# Mutating a minibinder against a MarR family regulator

The target, a DNA-binding MarR family transcriptional regulator from Actinomycetes: MTQWLDEDEMAAWLPLIRIVHALPQELDRKLREEVGIPHNYYGMLATLSSQPDRTLTMGDLARLTASSPSRLSHAITALEQRGWVARRQCGEDKRRQFVTLTDDGLAMLEEVAPSHVAHVRQLVFDRLTPEQVRQLAAIGSAIVGNAELGEA

The starting design, a 78-residue minibinder: SIDYTDEELREFFASLSSDELRDALSAAAEFNGVEDGVERFEYSDESLQDILLQAFVFLPPEGRRRLMAKVRERLARR

Structure prediction before any mutation:
């Protein structure tokens, strides 16, 4: 017998799915206008910026950004053409590559970050109480499988 | 039809205008006791159609019929 969602589960599901549709679209709209890239490409650059030497392997970047290898390779090619990242071979294995955020890429992130943060606040956090922010962190961690359960 | 298959739902929502899709989403939100947010965000028609489909696909057949009745009632009022 199918275990359908009950009323409480549906009431949670619908806002969640709307967020899943709304956030990428709103982030893409503004970032494309300001920088000419979608939000997931921006996220890849931001991820690199937080790393030692602003460098990750392609594999680690894919994992950290929840990207497929082919989707990431396509994105990195586009970002490399912009001069915001550079690739280099990792040792002798041609399939293993490092990706580094360039100085131009970092400068772009620093220029855009205030506007991007303000937009994220407008979309999400300005509408939440401090308690709701903590609850969202706990819920998100539970769903994505954080073994520490996020809310330590 | 009797149980509103996923394909029948997809075809129905594909036939709606942008304004009708927004009204339908508002009805689905009301049915589930949540905010619709349609005036706060700019959704593409494709996103509205998928969101509406998601409102139905986890419901049993009788739930689908009740929700569709709510949607049709809203669309009739315009």
């Amino acid at each position: 017998m199918t275990q359908w969602l009950d009323e409480d589960e549906m009431a949670a599901w619908l806002p969640l799915i709307r967020i899943v549709h709304a956030l990428p679209q709103e982030l893409d709209r503004k970032l494309r206008e300001e920088v000419g890239i979608p939000h997931n490409y921006y996220g890849m650059l931001a991820t690199l910026s937080s790393q030692p030497d602003r460098t990750l392997t392609m594999g680690d970047l894919a994992r950290l950004t929840a990207s497929s290898p082919s989707r990431l390779s396509h994105a990195i090619t586009a970002l490399e053409q912009r001069g915001w990242v550079a690739r280099r071979q990792c040792g002798e294995d041609k399939r293993r590559q490092f990706v580094t955020l360039t100085d131009d890429g970092l400068a772009m992130l620093e220029e855009v970050a205030p506007s991007h943060v303000a937009h994220v606040r407008q979309l999400v956090f300005d509408r939440l109480t401090p308690e709701q922010v903590r609850q969202l962190a706990a819920i998100g961690s539970a769903i994505v499988g954080n073994a520490e359960l996020g809310e330590a | 039809s009797i149980d509103y298959t996923d394909e029948e739902l997809r075809e129905f929502f594909a036939s709606l205008s942008s304004d009708e899709l927004r009204d339908a989403l508002s009805a689905a939100a009301e049915f589930n006791g949540v905010e619709d947010g349609v005036e706060r965000f700019e959704y593409s028609d494709e996103s509205l159609q998928d969101i509406l489909l998601q409102a139905f696909v986890f419901l049993p057949p009788e739930g689908r019929r009740r929700l569709m009745a709510k949607v049709r009632e809203r669309l009739a009022r315009r």

The site lay mostly along the target's N-terminal helical stretch, from E7 to E26, together with loop residues W4 and L5 and the more distant helical residues Q122, L123 and R127. Every structure and binding outcome here came from computation rather than measurement.

## F41->K and Q54->F

Against the target, F41->K in a binder loop and Q54->F in helix 3 made for a worse predicted binder. Neither the starting design nor this mutant could be placed reliably, so there were no contacts to explain the drop.

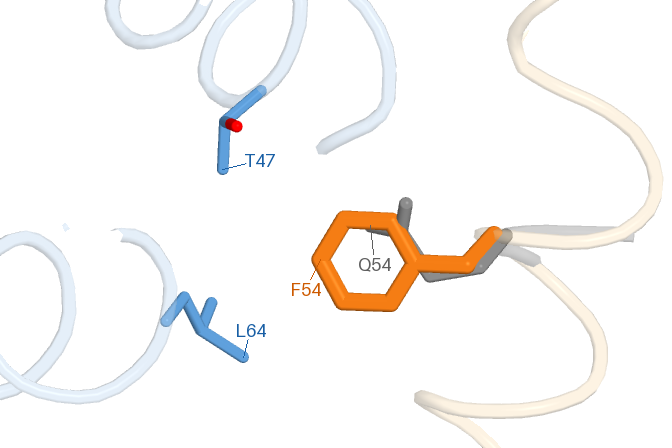
Q54->F near target T47 and L64, with the old binder laid onto the new pose, the old side chain gray, the new one orange and target residues blue. The close-ups each come from a single predicted structure, whose polar contacts are dashed; only those that persist from model to model count as bonds in the text.

## Q54->E and F58->P

Predicted affinity following Q54->E and the loop mutation F58->P turned out higher, and a credible pose emerged. Binder E54 hydrogen-bonded through its backbone to target W13 and rested on I17, while P58 lay against target L5, M10 and W13. Proline stiffens a loop and offers a compact nonpolar ring, which may have suited that hydrophobic patch, though the two contributions could not be separated. Both were kept.

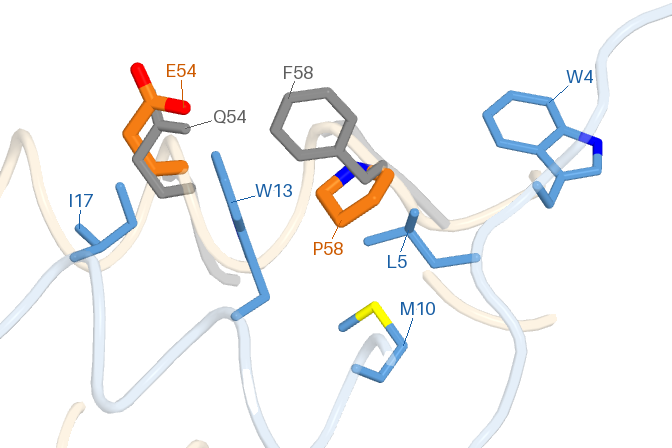
F58->P and Q54->E with target W4, L5, M10, W13 and I17.

## E42->K

With E42->K, modelled binding stayed about where it was. This binder loop residue hydrogen-bonded to target E26 through its backbone before and after, which may be why reversing the charge mattered little. Elsewhere, binder D36 gained a salt bridge to target R18, while binder N32 and F41 lost packing. The mutation was not kept.

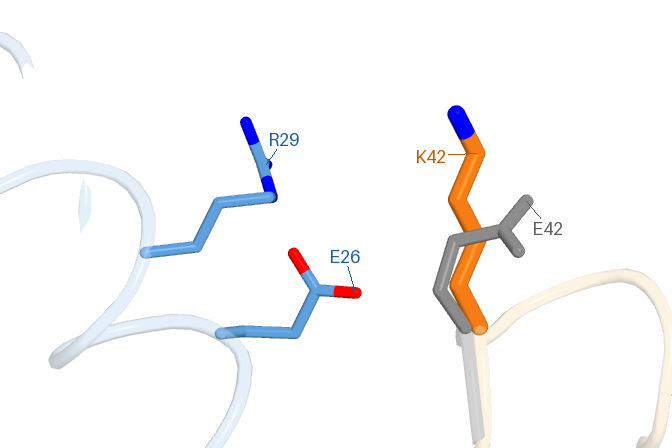
E42->K with target E26 and R29.

## R40->F and P60->N

R40->F and P60->N, both in binder loops, weakened predicted binding and left the pose uncertain. R40 had hydrogen-bonded to the backbone of target Q122 and L123 and leaned on L123 and R127, despite sharing R127's charge. P60 had sat against target W4. A phenyl ring cannot donate those hydrogen bonds, a plausible cost, although N60 may have contributed.

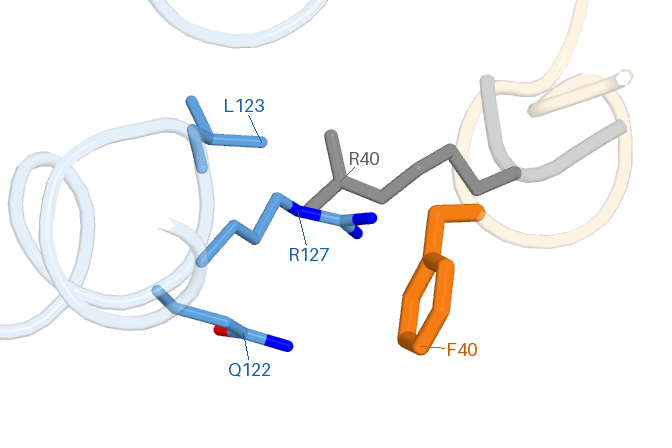
R40->F with target Q122, L123 and R127.

## N32->E and S47->G

N32->E in helix 2 and S47->G in helix 3 made for a worse binder in the prediction, with no dependable pose. Binder N32 had touched target M10, and S47 had hydrogen-bonded to target Q25. A charge beside methionine could have been unfavorable, as could glycine, which lacks the hydroxyl and tends to loosen helices.

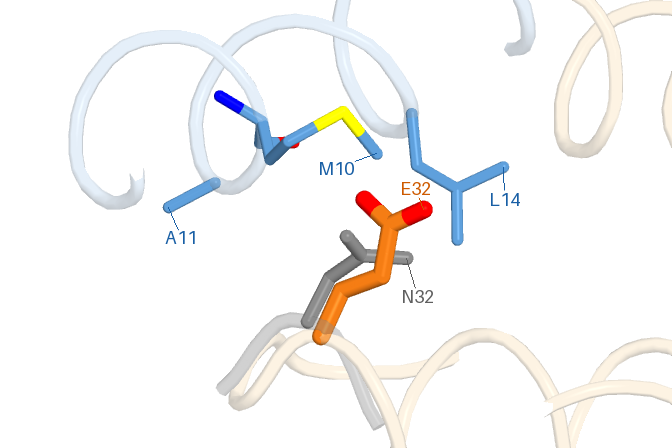
N32->E with target M10, A11 and L14.

## N32->Y

Computed affinity following N32->Y turned out higher. Where asparagine had reached only target M10, tyrosine spread over M10, W13 and L14, although binder P58 gave up its own M10 contact. The broad ring probably covered this nonpolar helix face better. As the only mutation, Y32 could take the credit, and it joined the best design so far.

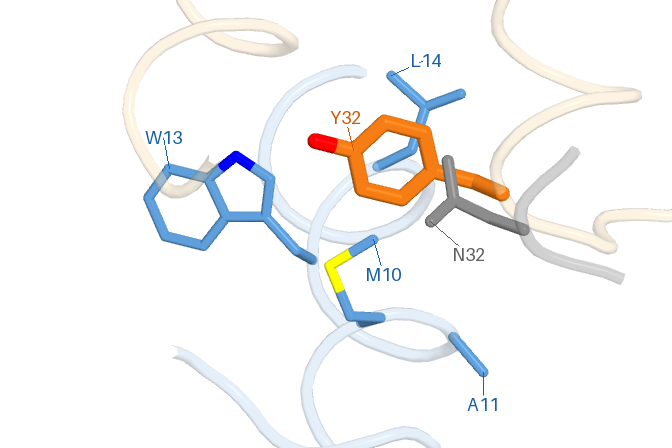
N32->Y with target M10, A11, W13 and L14.

## E39->K and E42->Q

When it came to the loop mutations E39->K and E42->Q, predicted binding got worse. Binder position 39 had no stable contact either way. E42 had by now formed a salt bridge with target R29; glutamine merely packed there, and its backbone hydrogen bond moved from target E26 to Q25. The lost bridge was a doubtful explanation, since lysine had been tolerated at 42 earlier.

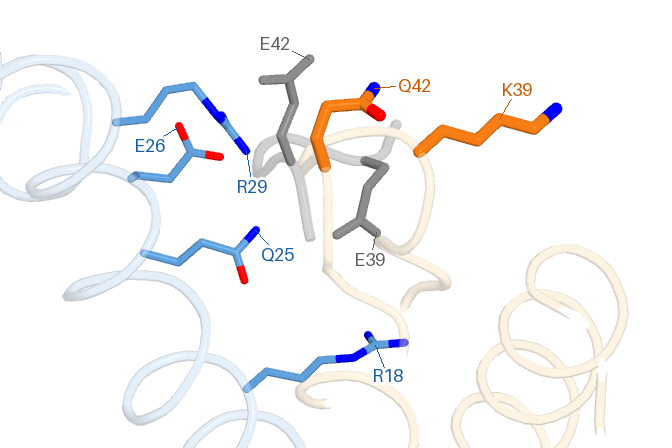
E42->Q and E39->K with target R18, Q25, E26 and R29.

## A28->I and I51->L

A28->I in helix 2 and I51->L in helix 3 weakened modelled binding, and the pose became unreliable. Binder A28 had only grazed target L14, whereas I51 had nestled against target I17, R18 and H21. Extra bulk at 28 or altered branching at 51 might have spoiled the fit.

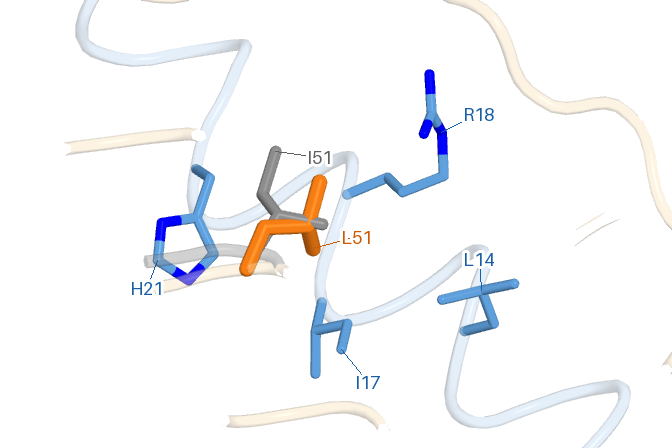
I51->L with target L14, I17, R18 and H21.

## E39->G and P60->S

E39->G and P60->S made for an essentially unchanged predicted binder. Binder position 39 still had no lasting partner, and serine lay against target W4 as proline had, suggesting that this contact did not need the ring. Binder Y43 gained a hydrogen bond to the backbone of target R18, without evident benefit. Neither mutation was retained here.

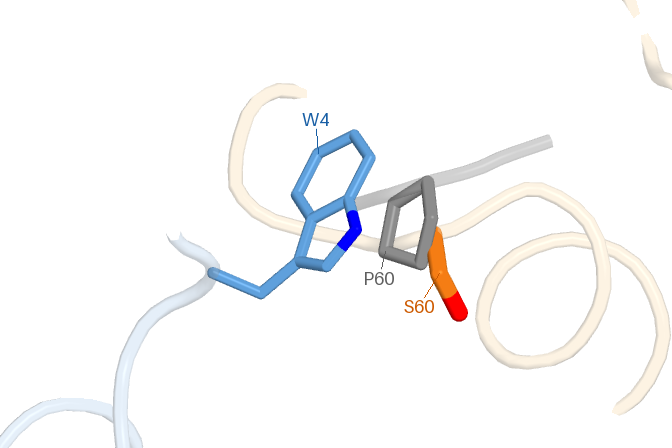
P60->S with target W4.

## R40->Y and F41->Y

Predicted affinity following R40->Y and F41->Y turned out far lower, with no trustworthy pose. Binder R40 had donated hydrogen bonds to the target backbone at Q122 and L123, and F41 had packed against target A22 and L123. Tyrosine could hardly reproduce arginine's bonding geometry, and a hydroxyl at 41 may have been awkward against those nonpolar side chains.

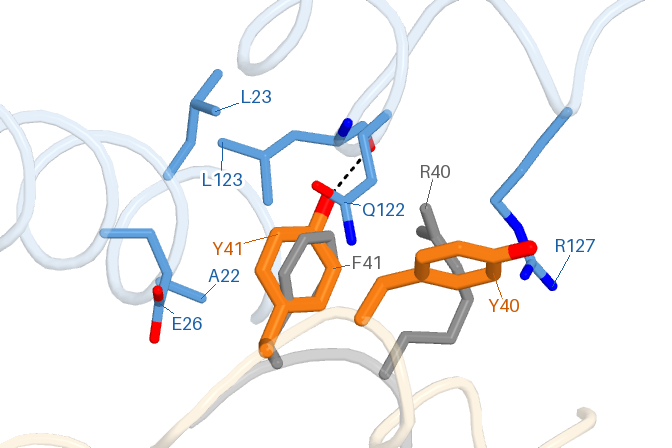
R40->Y and F41->Y with target A22, L23, E26, Q122, L123 and R127.

## A29->D and Y43->F

With A29->D in helix 2 and Y43->F in a loop, computed binding got better. Binder A29 had only brushed target L14 and R18, whereas aspartate formed a salt bridge with R18. F43 kept tyrosine's contact with target A22 and added H21. These gains apparently outweighed the loss of binder E42's hydrogen bond to target E26 and some packing by binder I51 and L59. Both were carried forward.

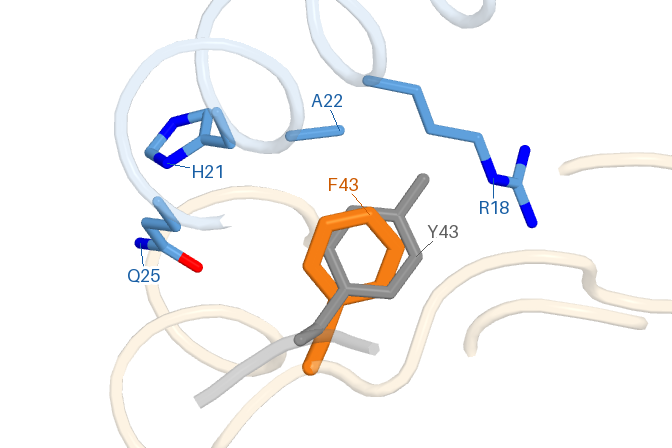
Y43->F with target R18, H21, A22 and Q25.

## F41->R and S47->L

F41->R and S47->L weakened predicted binding sharply, leaving no convincing pose. Binder F41 had lain against target A22 and E26, while S47 scarcely reached target Q25. Arginine might have paired with E26, but losing the ring over A22 perhaps mattered more. Leucine's share remained unknown.

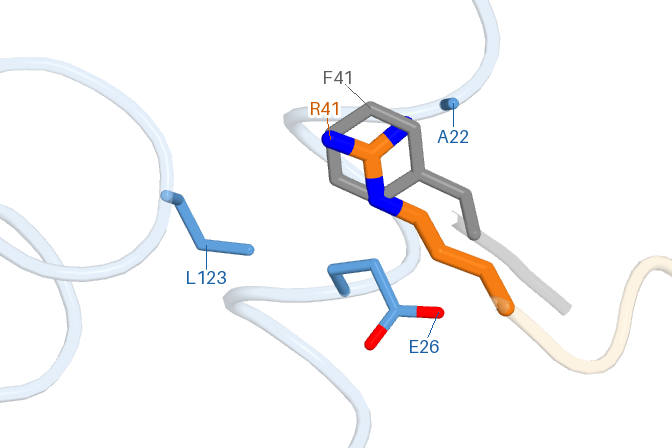
F41->R with target A22, E26 and L123.

## D29->A and P60->S

D29->A and P60->S made for a far worse modelled binder. Alanine just skimmed target L14, and both binder D29 and E39 lost their salt bridges to target R18. Binder Y32 also slipped off target W13. Since S60 still met target W4 and had been tolerated before, the missing charge pairs were the likelier cause.

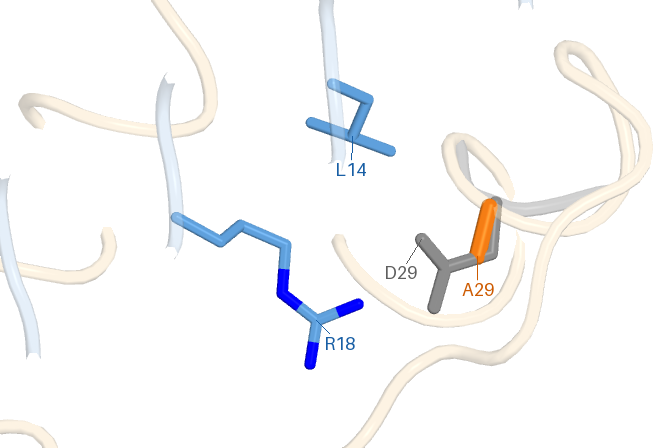
D29->A with target L14 and R18.

## E39->L and L59->R

Computed affinity following the loop mutations E39->L and L59->R turned out much lower, and the pose was no longer credible. Binder E39, once dispensable, had by now paired with target R18, which leucine could not do. Binder L59 had lightly touched target W4 and M10, a nonpolar spot probably ill suited to a charge.

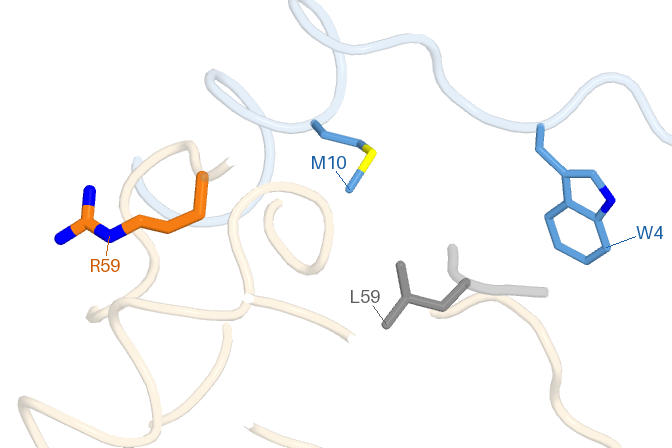
L59->R near target W4 and M10, with the mutant laid onto the earlier design's pose.

## Y32->L and R40->K

When it came to Y32->L and R40->K, predicted binding got far worse. Binder L32 kept target M10 and L14 but missed W13. K40 still leaned on target R127 but lost arginine's hydrogen bonds to the backbone of Q122 and L123. Hydrophobicity and charge were preserved, so the ring's breadth, the guanidinium's bonding, or both probably mattered.

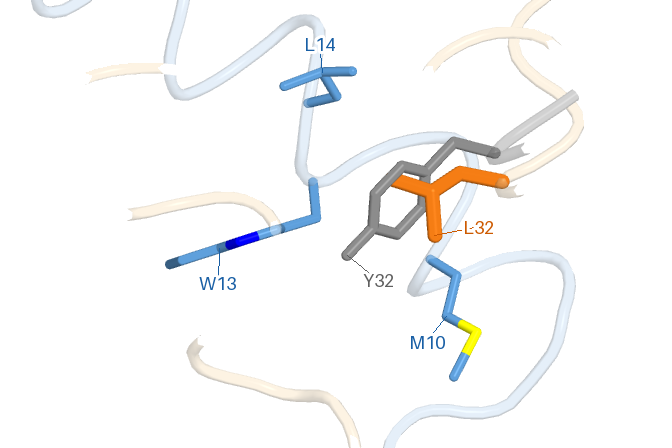
Y32->L with target M10, W13 and L14.

## I2->P, S47->R and P60->S

I2->P, S47->R and P60->S improved modelled binding. Binder position 2, in a loop, had no consistent contact before or after, and S60 stayed on target W4. R47 exchanged serine's marginal touch on target Q25 for packing and a hydrogen bond with H21, making it the likeliest contributor, though it was never tested alone. Binder F43 gained target R18 and Q25, Y32 traded target W13 for E7, and binder D50 and E54 lost some packing. All three mutations were kept.

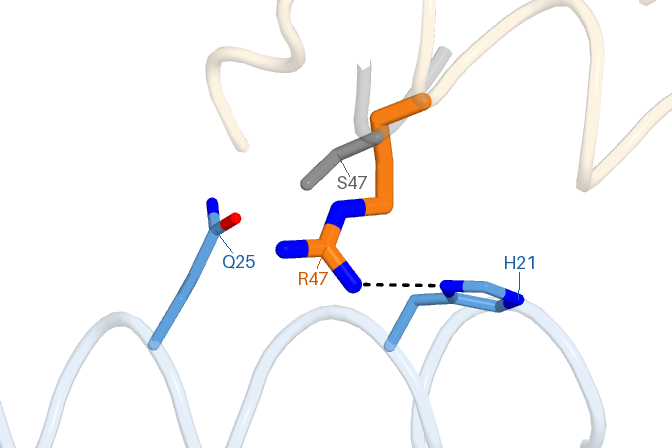
S47->R with target H21 and Q25.

## I51->R and P58->N

I51->R and P58->N made for a far worse predicted binder that could not be placed reliably. Binder I51 had packed on target I17, R18 and H21, so arginine there risked crowding and repulsion from R18. Binder P58 had covered target L5 and W13, with a hydrogen bond between its backbone and that of L5. Asparagine may have cost both nonpolar contact and loop rigidity.

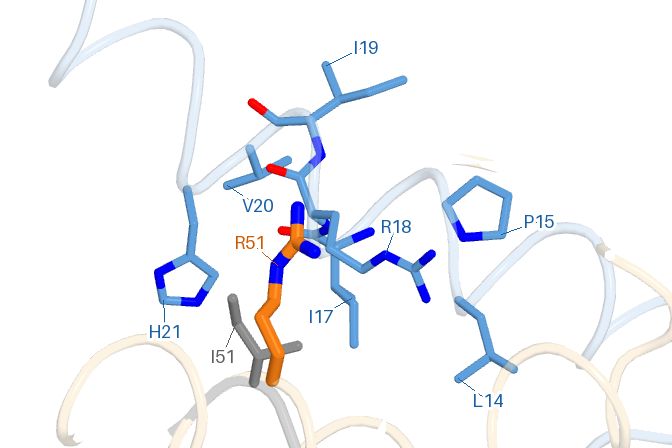
I51->R near target L14, I17, R18 and H21, with the mutant laid onto the earlier design's pose.

## What this target wants from a binder

The best design overall carried I2->P, A29->D, N32->Y, Y43->F, S47->R, Q54->E, F58->P and P60->S. It was predicted to bind far better than the start, with a well-defined interface.

Its sequence: SPDYTDEELREFFASLSSDELRDALSAADEFYGVEDGVERFEFSDERLQDILLEAFVPLSPEGRRRLMAKVRERLARR

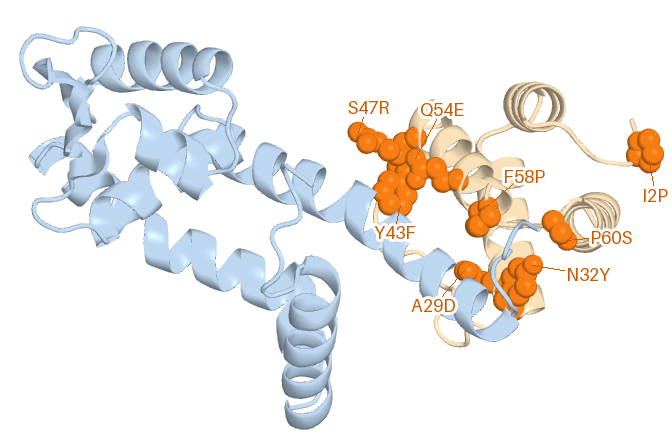
The final complex, with the target pale blue, the binder pale orange and side chains differing from the start as orange spheres.

The predictions favored nonpolar cover for the target's N-terminal region: an aromatic ring at binder 32 over M10, A11 and L14, proline at 58 against L5 and W13, and isoleucine at 51 against I17, R18 and H21. Farther along, they favored phenylalanines at binder 41 and 43 around target A22.

The preferred polar contacts were acids at binder 29 and 39 for target R18, R47 and E54 for hydrogen bonds to target H21, and arginine at 40 for the backbone of target L123. Binder R66 also paired with target E7, though it was never varied. Binder position 60 accepted proline or serine.

The models argued against stripping the acids around target R18, replacing binder R40 even with lysine, trading Y32 for a smaller side chain, or putting positive charges at binder 41, 51 or 59. Most of these preferences came from combined mutations, so they were inferences, with tyrosine at 32 the one gain shown in isolation.